Mutating a helical minibinder against an AraC effector-binding domain

A surface rich in charged side chains poses a chemical problem: a binder must displace water from those charges and offer something in return. This site, on an AraC effector-binding domain-containing protein from Domibacillus, mixes several arginines with a glutamate and patches of nonpolar and aromatic residues. All structures and binding outcomes described here are computed, not measured.

Target sequence: MNPKIVDVRAVTVVGYEMSGTQEEIAALRPEWKERFLEAAGQIPEQTDGHLMDICLKRAGQLYTHCIAMEVNHIDIIPAGMSSLTIPAGSYALLEFHGEAEEVKYGFRSILTWAREHNVRLDANEFRIHVTVSDGHHHLYWRLADKRSEAIEEAV

Starting binder, 91 residues: MRELTAEERRAFARDKRRFLRRARRVLRLFRELRRADPEERAEIKKKVRIAMAVFDDVYNFMMVVHPGFPALDRLAEILDRIDPRFDKEMQ

Computed backbone of the complex, before any changes:
Amino acid sequence: MNPKIVDVRAVTVVGYEMSGTQEEIAALRPEWKERFLEAAGQIPEQTDGHLMDICLKRAGQLYTHCIAMEVNHIDIIPAGMSSLTIPAGSYALLEFHGEAEEVKYGFRSILTWAREHNVRLDANEFRIHVTVSDGHHHLYWRLADKRSEAIEEAV
Amino acid sequence: MRELTAEERRAFARDKRRFLRRARRVLRLFRELRRADPEERAEIKKKVRIAMAVFDDVYNFMMVVHPGFPALDRLAEILDRIDPRFDKEMQ
Repeated sequence: MNPKIVDVRAVTVVGYEMSGTQEEIAALRPEWKERFLEAAGQIPEQTDGHLMDICLKRAGQLYTHCIAMEVNHIDIIPAGMSSLTIPAGSYALLEFHGEAEEVKYGFRSILTWAREHNVRLDANEFRIHVTVSDGHHHLYWRLADKRSEAIEEAV
Repeated sequence: MRELTAEERRAFARDKRRFLRRARRVLRLFRELRRADPEERAEIKKKVRIAMAVFDDVYNFMMVVHPGFPALDRLAEILDRIDPRFDKEMQ
């Protein structure tokens, strides 16, 4: 599948946040995912139950990531979890089918496509992996500025 | 057309050194994995996955922040050699 630019609404998610270097995040991610999945049944008002792995912010060498699920609205937030908003805006979207270990190739496809089409991706915020089901993934990468408007609209 | 500034060239050089260091780390771990005893392989594979994630992130960052640098094509060539080897070594 080829990437495309989509306009999305703001969504509310509930889950665990973690901060550290990318090495620290990569080392901790499996444990945090396991803990989240064990506690996810306590999250009320889930929209679809799809697992989201979100790079919220990059500031130099420090990353903030979140493992979460989308909710219809905030209700009770389980202990240790927090809520946050993924902002409305334009994102590059790639749907792909493959193993979870191949997600990096999916994001790389978005990068290659963006360079070829002169699309500017945000270096620092909101790179999102949604697991729809085993082997079925949606990857989002926030656009940096207003250039996405020129690409999506037909005359 | 705009010329690259001295600051932009220095930032790219710094990030390129980081990229190359991370590439060498991944390649060293591939060699360790090939030489590992069976009981060591799981732990070394964990290190490879972490090192590869960091390497991939440095590449992605450079592609977004330094889009005008021709040398990115050479970095992409290194990536094209490492990716299939990662897939093979992690079998």

The binder has three helices, and the second and third supply most of the interface. Each design adds mutations to the best binder so far, called the incumbent. Mutated residues always belong to the binder.

The first design is Arg31→Gly/Asn60→Ser. Arg31, in helix 1, has no steady contact with the target, while Asn60, in helix 2, rests against target Leu111 and Trp141. Predicted affinity is higher, and this design becomes the incumbent. Ser60 only grazes those two residues and target Arg127, and Gly31 makes no contact. A smaller polar group may be easier to accommodate beside this largely nonpolar patch, though either mutation could be responsible.

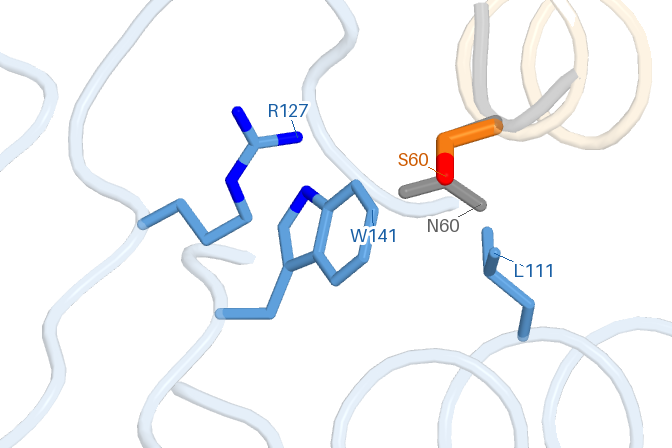
Asn60→Ser, with the old side chain in gray, the new one in orange, and target Leu111, Arg127 and Trp141 in blue. Each close-up shows one of several predicted models, with close polar atoms joined by dashes; the text follows the consensus of the predictions, so the two can differ.

Ser60→Asn/Pro67→Glu replaces that lightly touching serine and a loop proline whose backbone hydrogen-bonds to target Arg115. The design is predicted to bind far worse and is dropped. Asn60 lies against target Trp141, Glu67 merely brushes target Arg120, and Arg115 loses both the hydrogen bond and its contact with binder Leu72. Proline's rigidity may hold the loop in place, although the returning asparagine could share the blame.

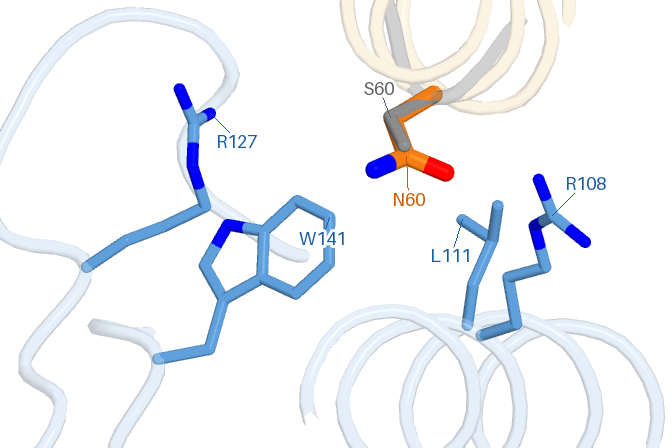
Ser60→Asn beside target Arg108, Leu111, Arg127 and Trp141.

Val54→Asn/Leu72→Asp/Asp87→Leu alters three interface residues. Val54 sits against target Gln22 and Glu23, Leu72 against target Arg115, and Asp87 hydrogen-bonds to target Tyr105. The design ranks far lower than the incumbent. The model cannot place it reliably, so its contacts are unknown. Making two nonpolar contacts polar while removing a hydrogen-bond acceptor plausibly weakens both binding helices.

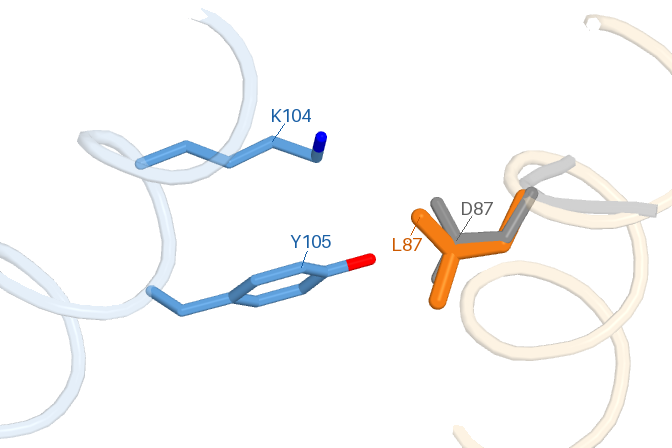
Asp87→Leu, overlaid on the incumbent's pose, near target Lys104 and Tyr105.

In Phe69→Tyr/Leu79→Phe, both side chains grow. The backbone of Phe69 hydrogen-bonds to target Arg115, and Leu79, in helix 3, lies along target Arg108. By the model, this design is much less likely to bind, and it is set aside. No dependable binding arrangement emerges. A rigid ring may fit beside Arg108 less well than leucine does, but the added hydroxyl at 69 cannot be excluded.

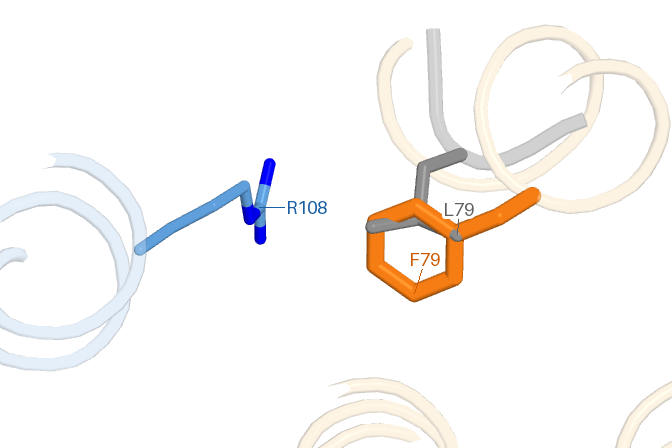
Leu79→Phe next to target Arg108.

Next comes Met1→Leu/Val64→Asn/Leu79→Tyr. Met1 has no lasting target contact, Val64 nestles among target Leu121, Ala123 and Trp141, and Leu79 meets target Arg108. Predicted affinity is far lower, so the incumbent stays. Again the binder's placement is uncertain. Likely liabilities are an amide in a nonpolar patch and another aromatic ring at 79.

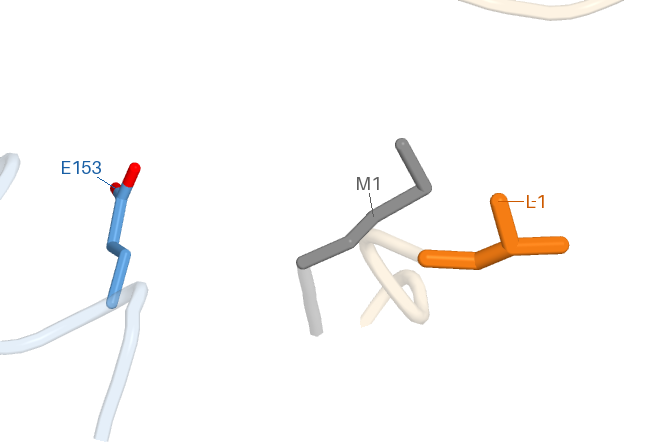
Met1→Leu, overlaid on the incumbent's pose, with target Glu153.

Met1→Lys/Ile50→His/Ala53→Gly/Pro70→Gly changes the free terminus and three residues facing the target. Ile50 covers target Glu23, Ala26 and Ala27, while Ala53 and Pro70 lightly touch target Ala26 and Arg115, respectively. This design ranks far lower and is discarded. The model finds no convincing complex. Histidine may suit the alanine patch poorly, and the glycines may loosen their helices.

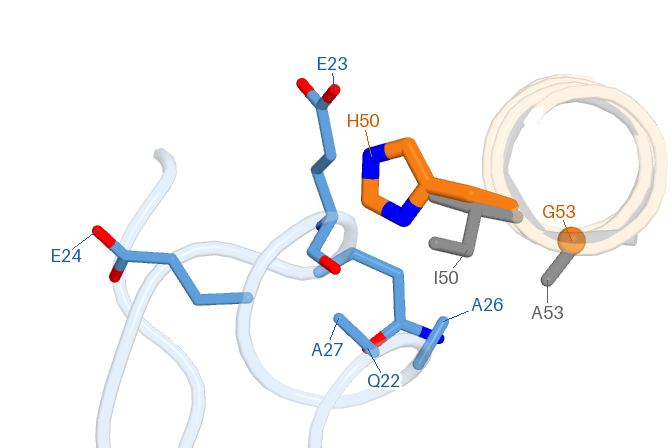
Ile50→His/Ala53→Gly, overlaid on the incumbent's pose, near target Gln22, Glu23, Ala26 and Ala27.

Arg25→Lys/Phe30→Ile/Phe61→Tyr/Val64→Ala spans two helices. In the incumbent, neither Arg25 nor Phe30 steadily touches the target. Phe61 leans on target Arg58 and Ala123, and Val64 on target Leu121, Ala123 and Trp141. The design is predicted to bind better, and all four mutations carry forward. Lys25 forms a salt bridge with target Glu23, Tyr61 keeps the old ring's partners, and Ala64 retains only Ala123. The salt bridge may help, as may a more polar ring beside arginine, but no mutation is tested alone.

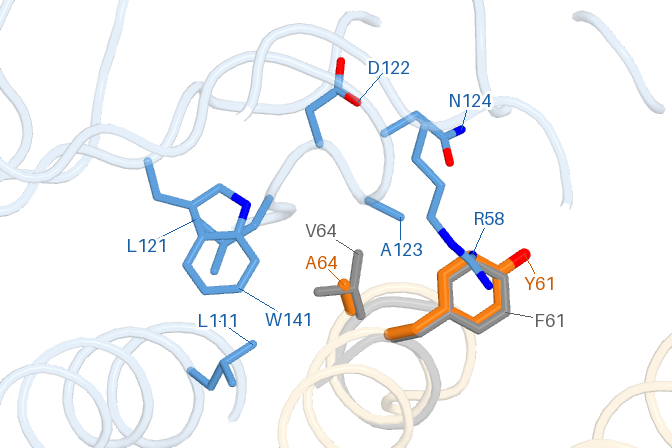
Phe61→Tyr/Val64→Ala among target Arg58, Leu121, Ala123 and Trp141.

Met1→Ser/Ala42→Arg/Asp80→Glu involves three residues without steady target contacts. Predicted affinity is higher, making this the new incumbent. The replacements do not engage the target either, so contacts do not explain the gain.

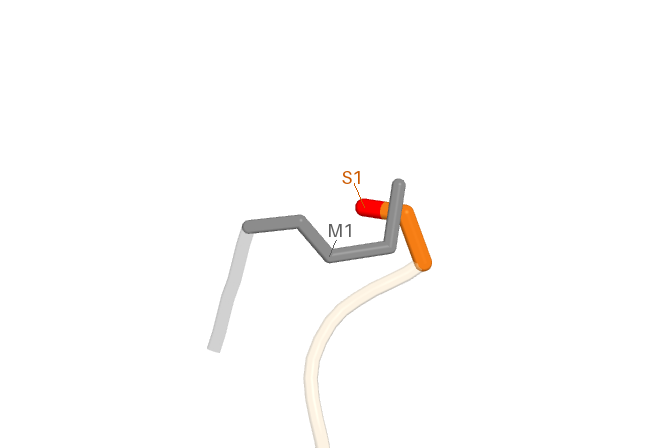
Met1→Ser, with the earlier binder overlaid on the new pose and no target residue close enough to draw.

Ser60→Gly/Ala64→Gly/Phe69→Trp/Leu79→Pro returns to the interface. Ser60 skims target Leu111, Arg127 and Trp141, Ala64 meets target Ala123, Phe69 bonds through its backbone to target Arg115, and Leu79 contacts target Arg108. The result is much less likely to bind, by the model, and is not kept. Its position on the target is unresolved. Proline within helix 3 and two glycines in helix 2 probably destabilize the binding surface.

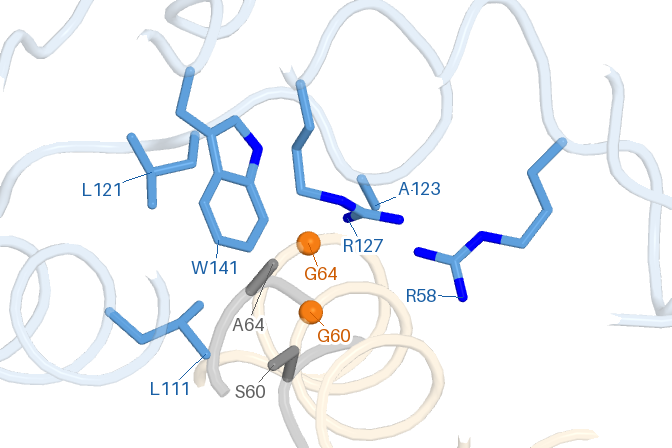
Ser60→Gly/Ala64→Gly near target Leu111, Ala123, Arg127 and Trp141.

Asp57→Gly/Val58→Ile changes neighbors in helix 2. Asp57 presses against target Gln22 and Tyr63, hydrogen-bonds to that tyrosine and forms a salt bridge with target Arg127. Val58 has no regular partner. The design ranks lower, leaving the incumbent in place. Gly57 and Ile58 each just reach Gln22, so losing the carboxylate's interactions is the likely cost.

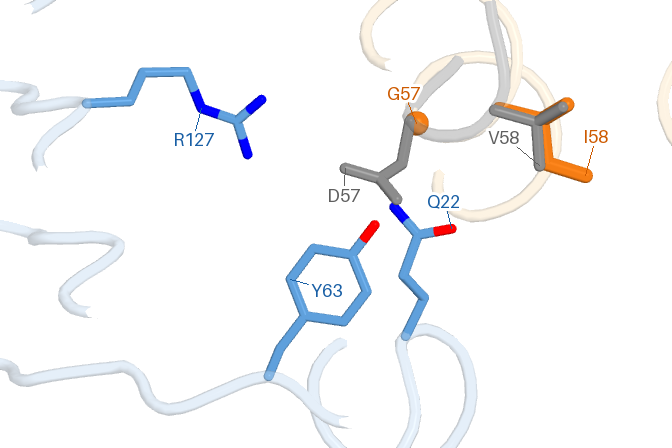
Asp57→Gly/Val58→Ile with target Gln22, Tyr63 and Arg127.

Ala13→Gly/Leu29→Ala/Val48→Ala shortens three residues that do not steadily touch the target. Predicted affinity is about the same, and the incumbent is retained. The new residues make no contacts, and the salt bridge from binder Lys25 to target Glu23 disappears, suggesting that this bridge is dispensable.

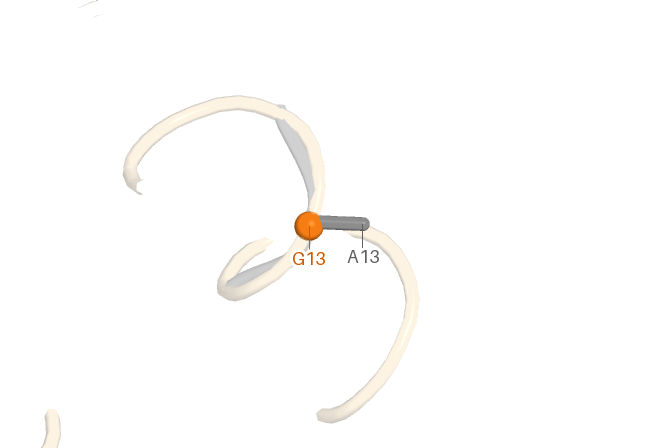
Ala13→Gly, with no target residue close enough to draw.

Glu43→Arg/Arg74→Glu/Arg85→Leu reverses two charges and removes another, all at positions lacking stable target contacts. It ranks about level with the incumbent and is not adopted. The replacements stay clear of the target. Elsewhere, binder Arg49 settles against target Pro30 without evident benefit.

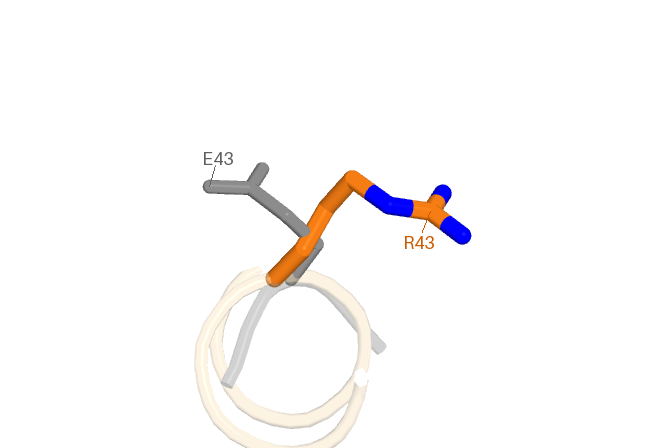
Glu43→Arg, with no target residue within drawing range.

In Arg22→Glu/Ser60→Asn/Tyr61→Gln/Leu79→Phe, the outgoing Arg22 brushes target Glu23, and Ser60 brushes target Leu111, Arg127 and Trp141. Tyr61 rests on target Arg58 and Ala123, and Leu79 on target Arg108. The design is predicted to bind far worse and is rejected. Gln61 and Phe79 keep the same partners, Asn60 meets Leu111, and Glu22 loses contact. The whole binder shifts: its Val54 and Asp57 reach target Gln61, and Asp57 pairs with target Arg58, but its Ile50 leaves target Ala26 and Ala27 and its Lys25 bridge breaks. Larger residues at 60 and 79 may force this shift, and the added contacts evidently do not compensate.

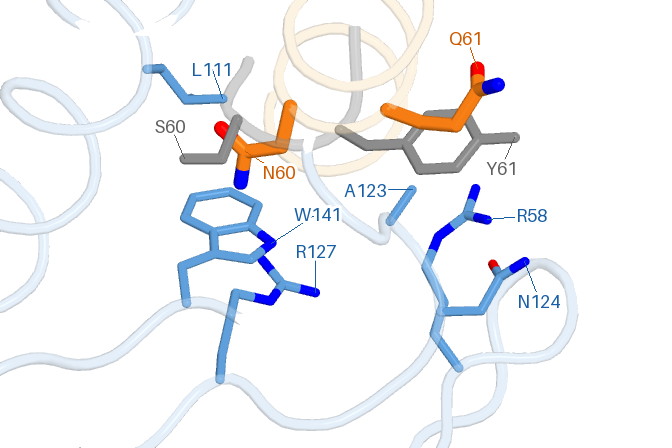
Ser60→Asn/Tyr61→Gln near target Arg58, Leu111, Ala123 and Trp141.

Leu20→Asp/Ile30→Leu/Ile50→Val/Asp57→Asn changes two noncontacting residues in helix 1, along with Ile50, which covers target Glu23, Ala26 and Ala27, and Asp57, which engages target Gln22, Tyr63 and Arg127. Predicted affinity is far lower, and the incumbent stands. Val50 keeps the same neighbors, and positions 20 and 30 remain out of contact. Asn57 still touches Gln22, but loses Tyr63 and offers Arg127 only a hydrogen bond. The missing charge probably matters, yet the design with glycine here suffers less, so the other mutations may add to the loss.

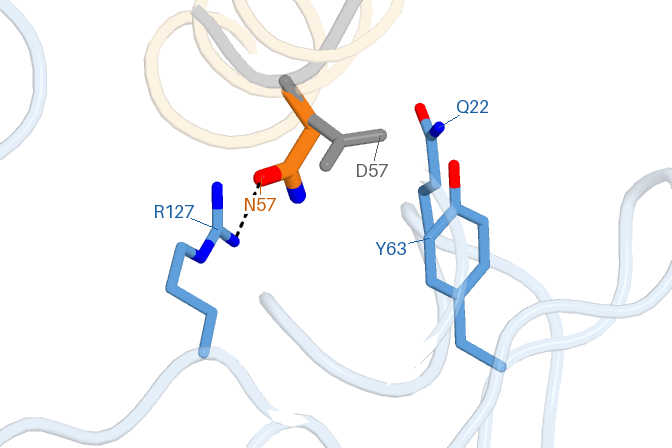
Asp57→Asn beside target Gln22, Tyr63 and Arg127.

Arg9→Lys/Asp57→Gly pairs a conservative swap at a noncontacting position with removal of the side chain that bonds to target Tyr63 and Arg127. By the model, it is less likely to bind, and it is dropped. Lys9 makes no contact, and Gly57 only grazes target Gln22. Two similar losses with different companion mutations point to Asp57 as the cause.

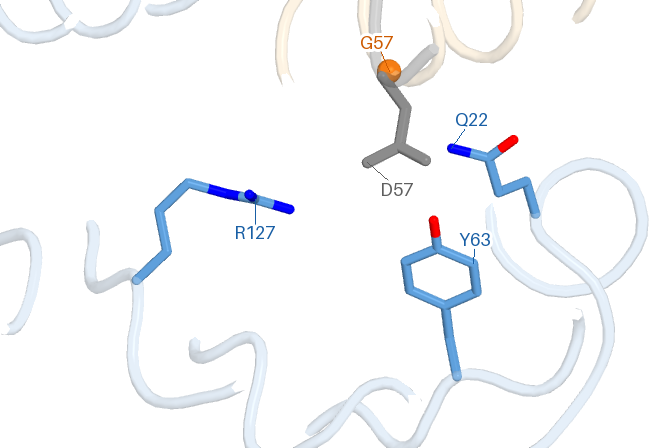
Asp57→Gly with target Gln22, Tyr63 and Arg127.

In Arg18→Ala/Glu39→Gly/Ile50→Val, the original Arg18 hydrogen-bonds to target Gln61 while sitting near the like charge of target Arg58. Glu39 has no steady contact, and Ile50 covers target Glu23, Ala26 and Ala27. The design ranks lower. Ala18 and Gly39 make no contact, while Val50 retains its partners. Any relief from repulsion seems outweighed by the lost hydrogen bond, valine's smaller surface or the glycine in helix 2.

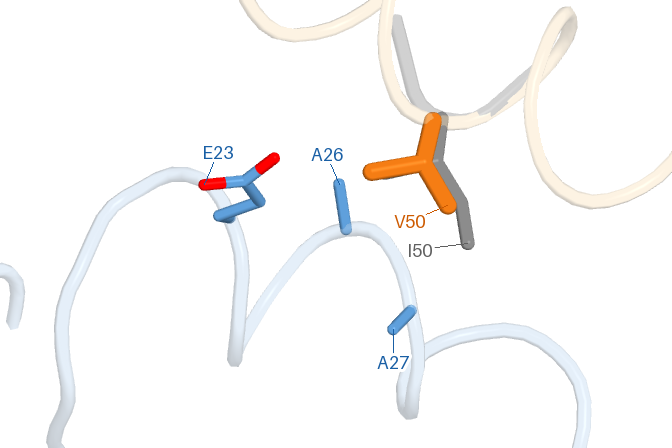
Ile50→Val against target Glu23, Ala26 and Ala27.

The best design overall is the eighth, which accumulates Met1→Ser/Arg25→Lys/Phe30→Ile/Arg31→Gly/Ala42→Arg/Asn60→Ser/Phe61→Tyr/Val64→Ala/Asp80→Glu. It is predicted to bind far better than the starting binder, and its interface is modelled with confidence.

Final sequence: SRELTAEERRAFARDKRRFLRRARKVLRLIGELRRADPEERREIKKKVRIAMAVFDDVYSYMMAVHPGFPALDRLAEILERIDPRFDKEMQ

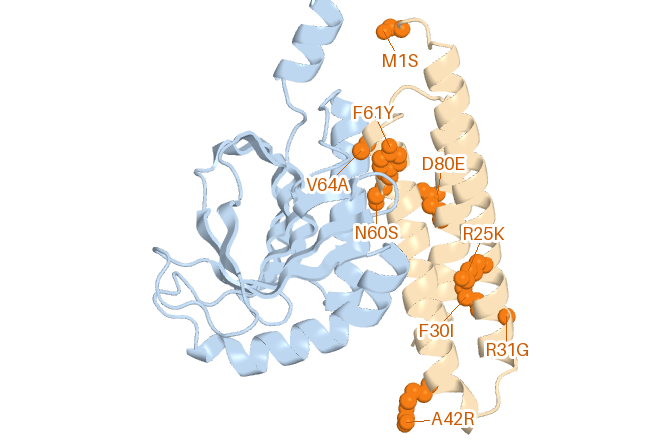
The final complex, with the target in pale blue, the binder in pale orange and side chains that differ from the start as orange spheres.

The predictions favor a binder that answers the target's arginines with carboxylates. The best evidence is for binder Asp57, which engages target Arg127 and Tyr63. Binder Asp56 and Asp83 pair with target Arg108, and binder Asp73 with target Arg115, though these are never mutated. Around the charges, the favored binder keeps aliphatic side chains: Ile50 and Val54 on the target helix bearing Glu23, Leu72 on target Arg115, and Leu79 on target Arg108. It also keeps an aromatic ring at 61 beside target Arg58, a hydrogen-bond acceptor at 87 for target Tyr105, and the Pro67 and Phe69 loop whose backbone holds target Arg115. Small side chains, serine at 60 and alanine at 64, suit the region around target Trp141 and Ala123.

The predictions disfavor removing the charge at 57. With less certainty, because the mutations come in groups, they also disfavor polar residues at the nonpolar contacts, valine at 50, aromatic rings at 79, and new glycines or prolines where the helices meet the target.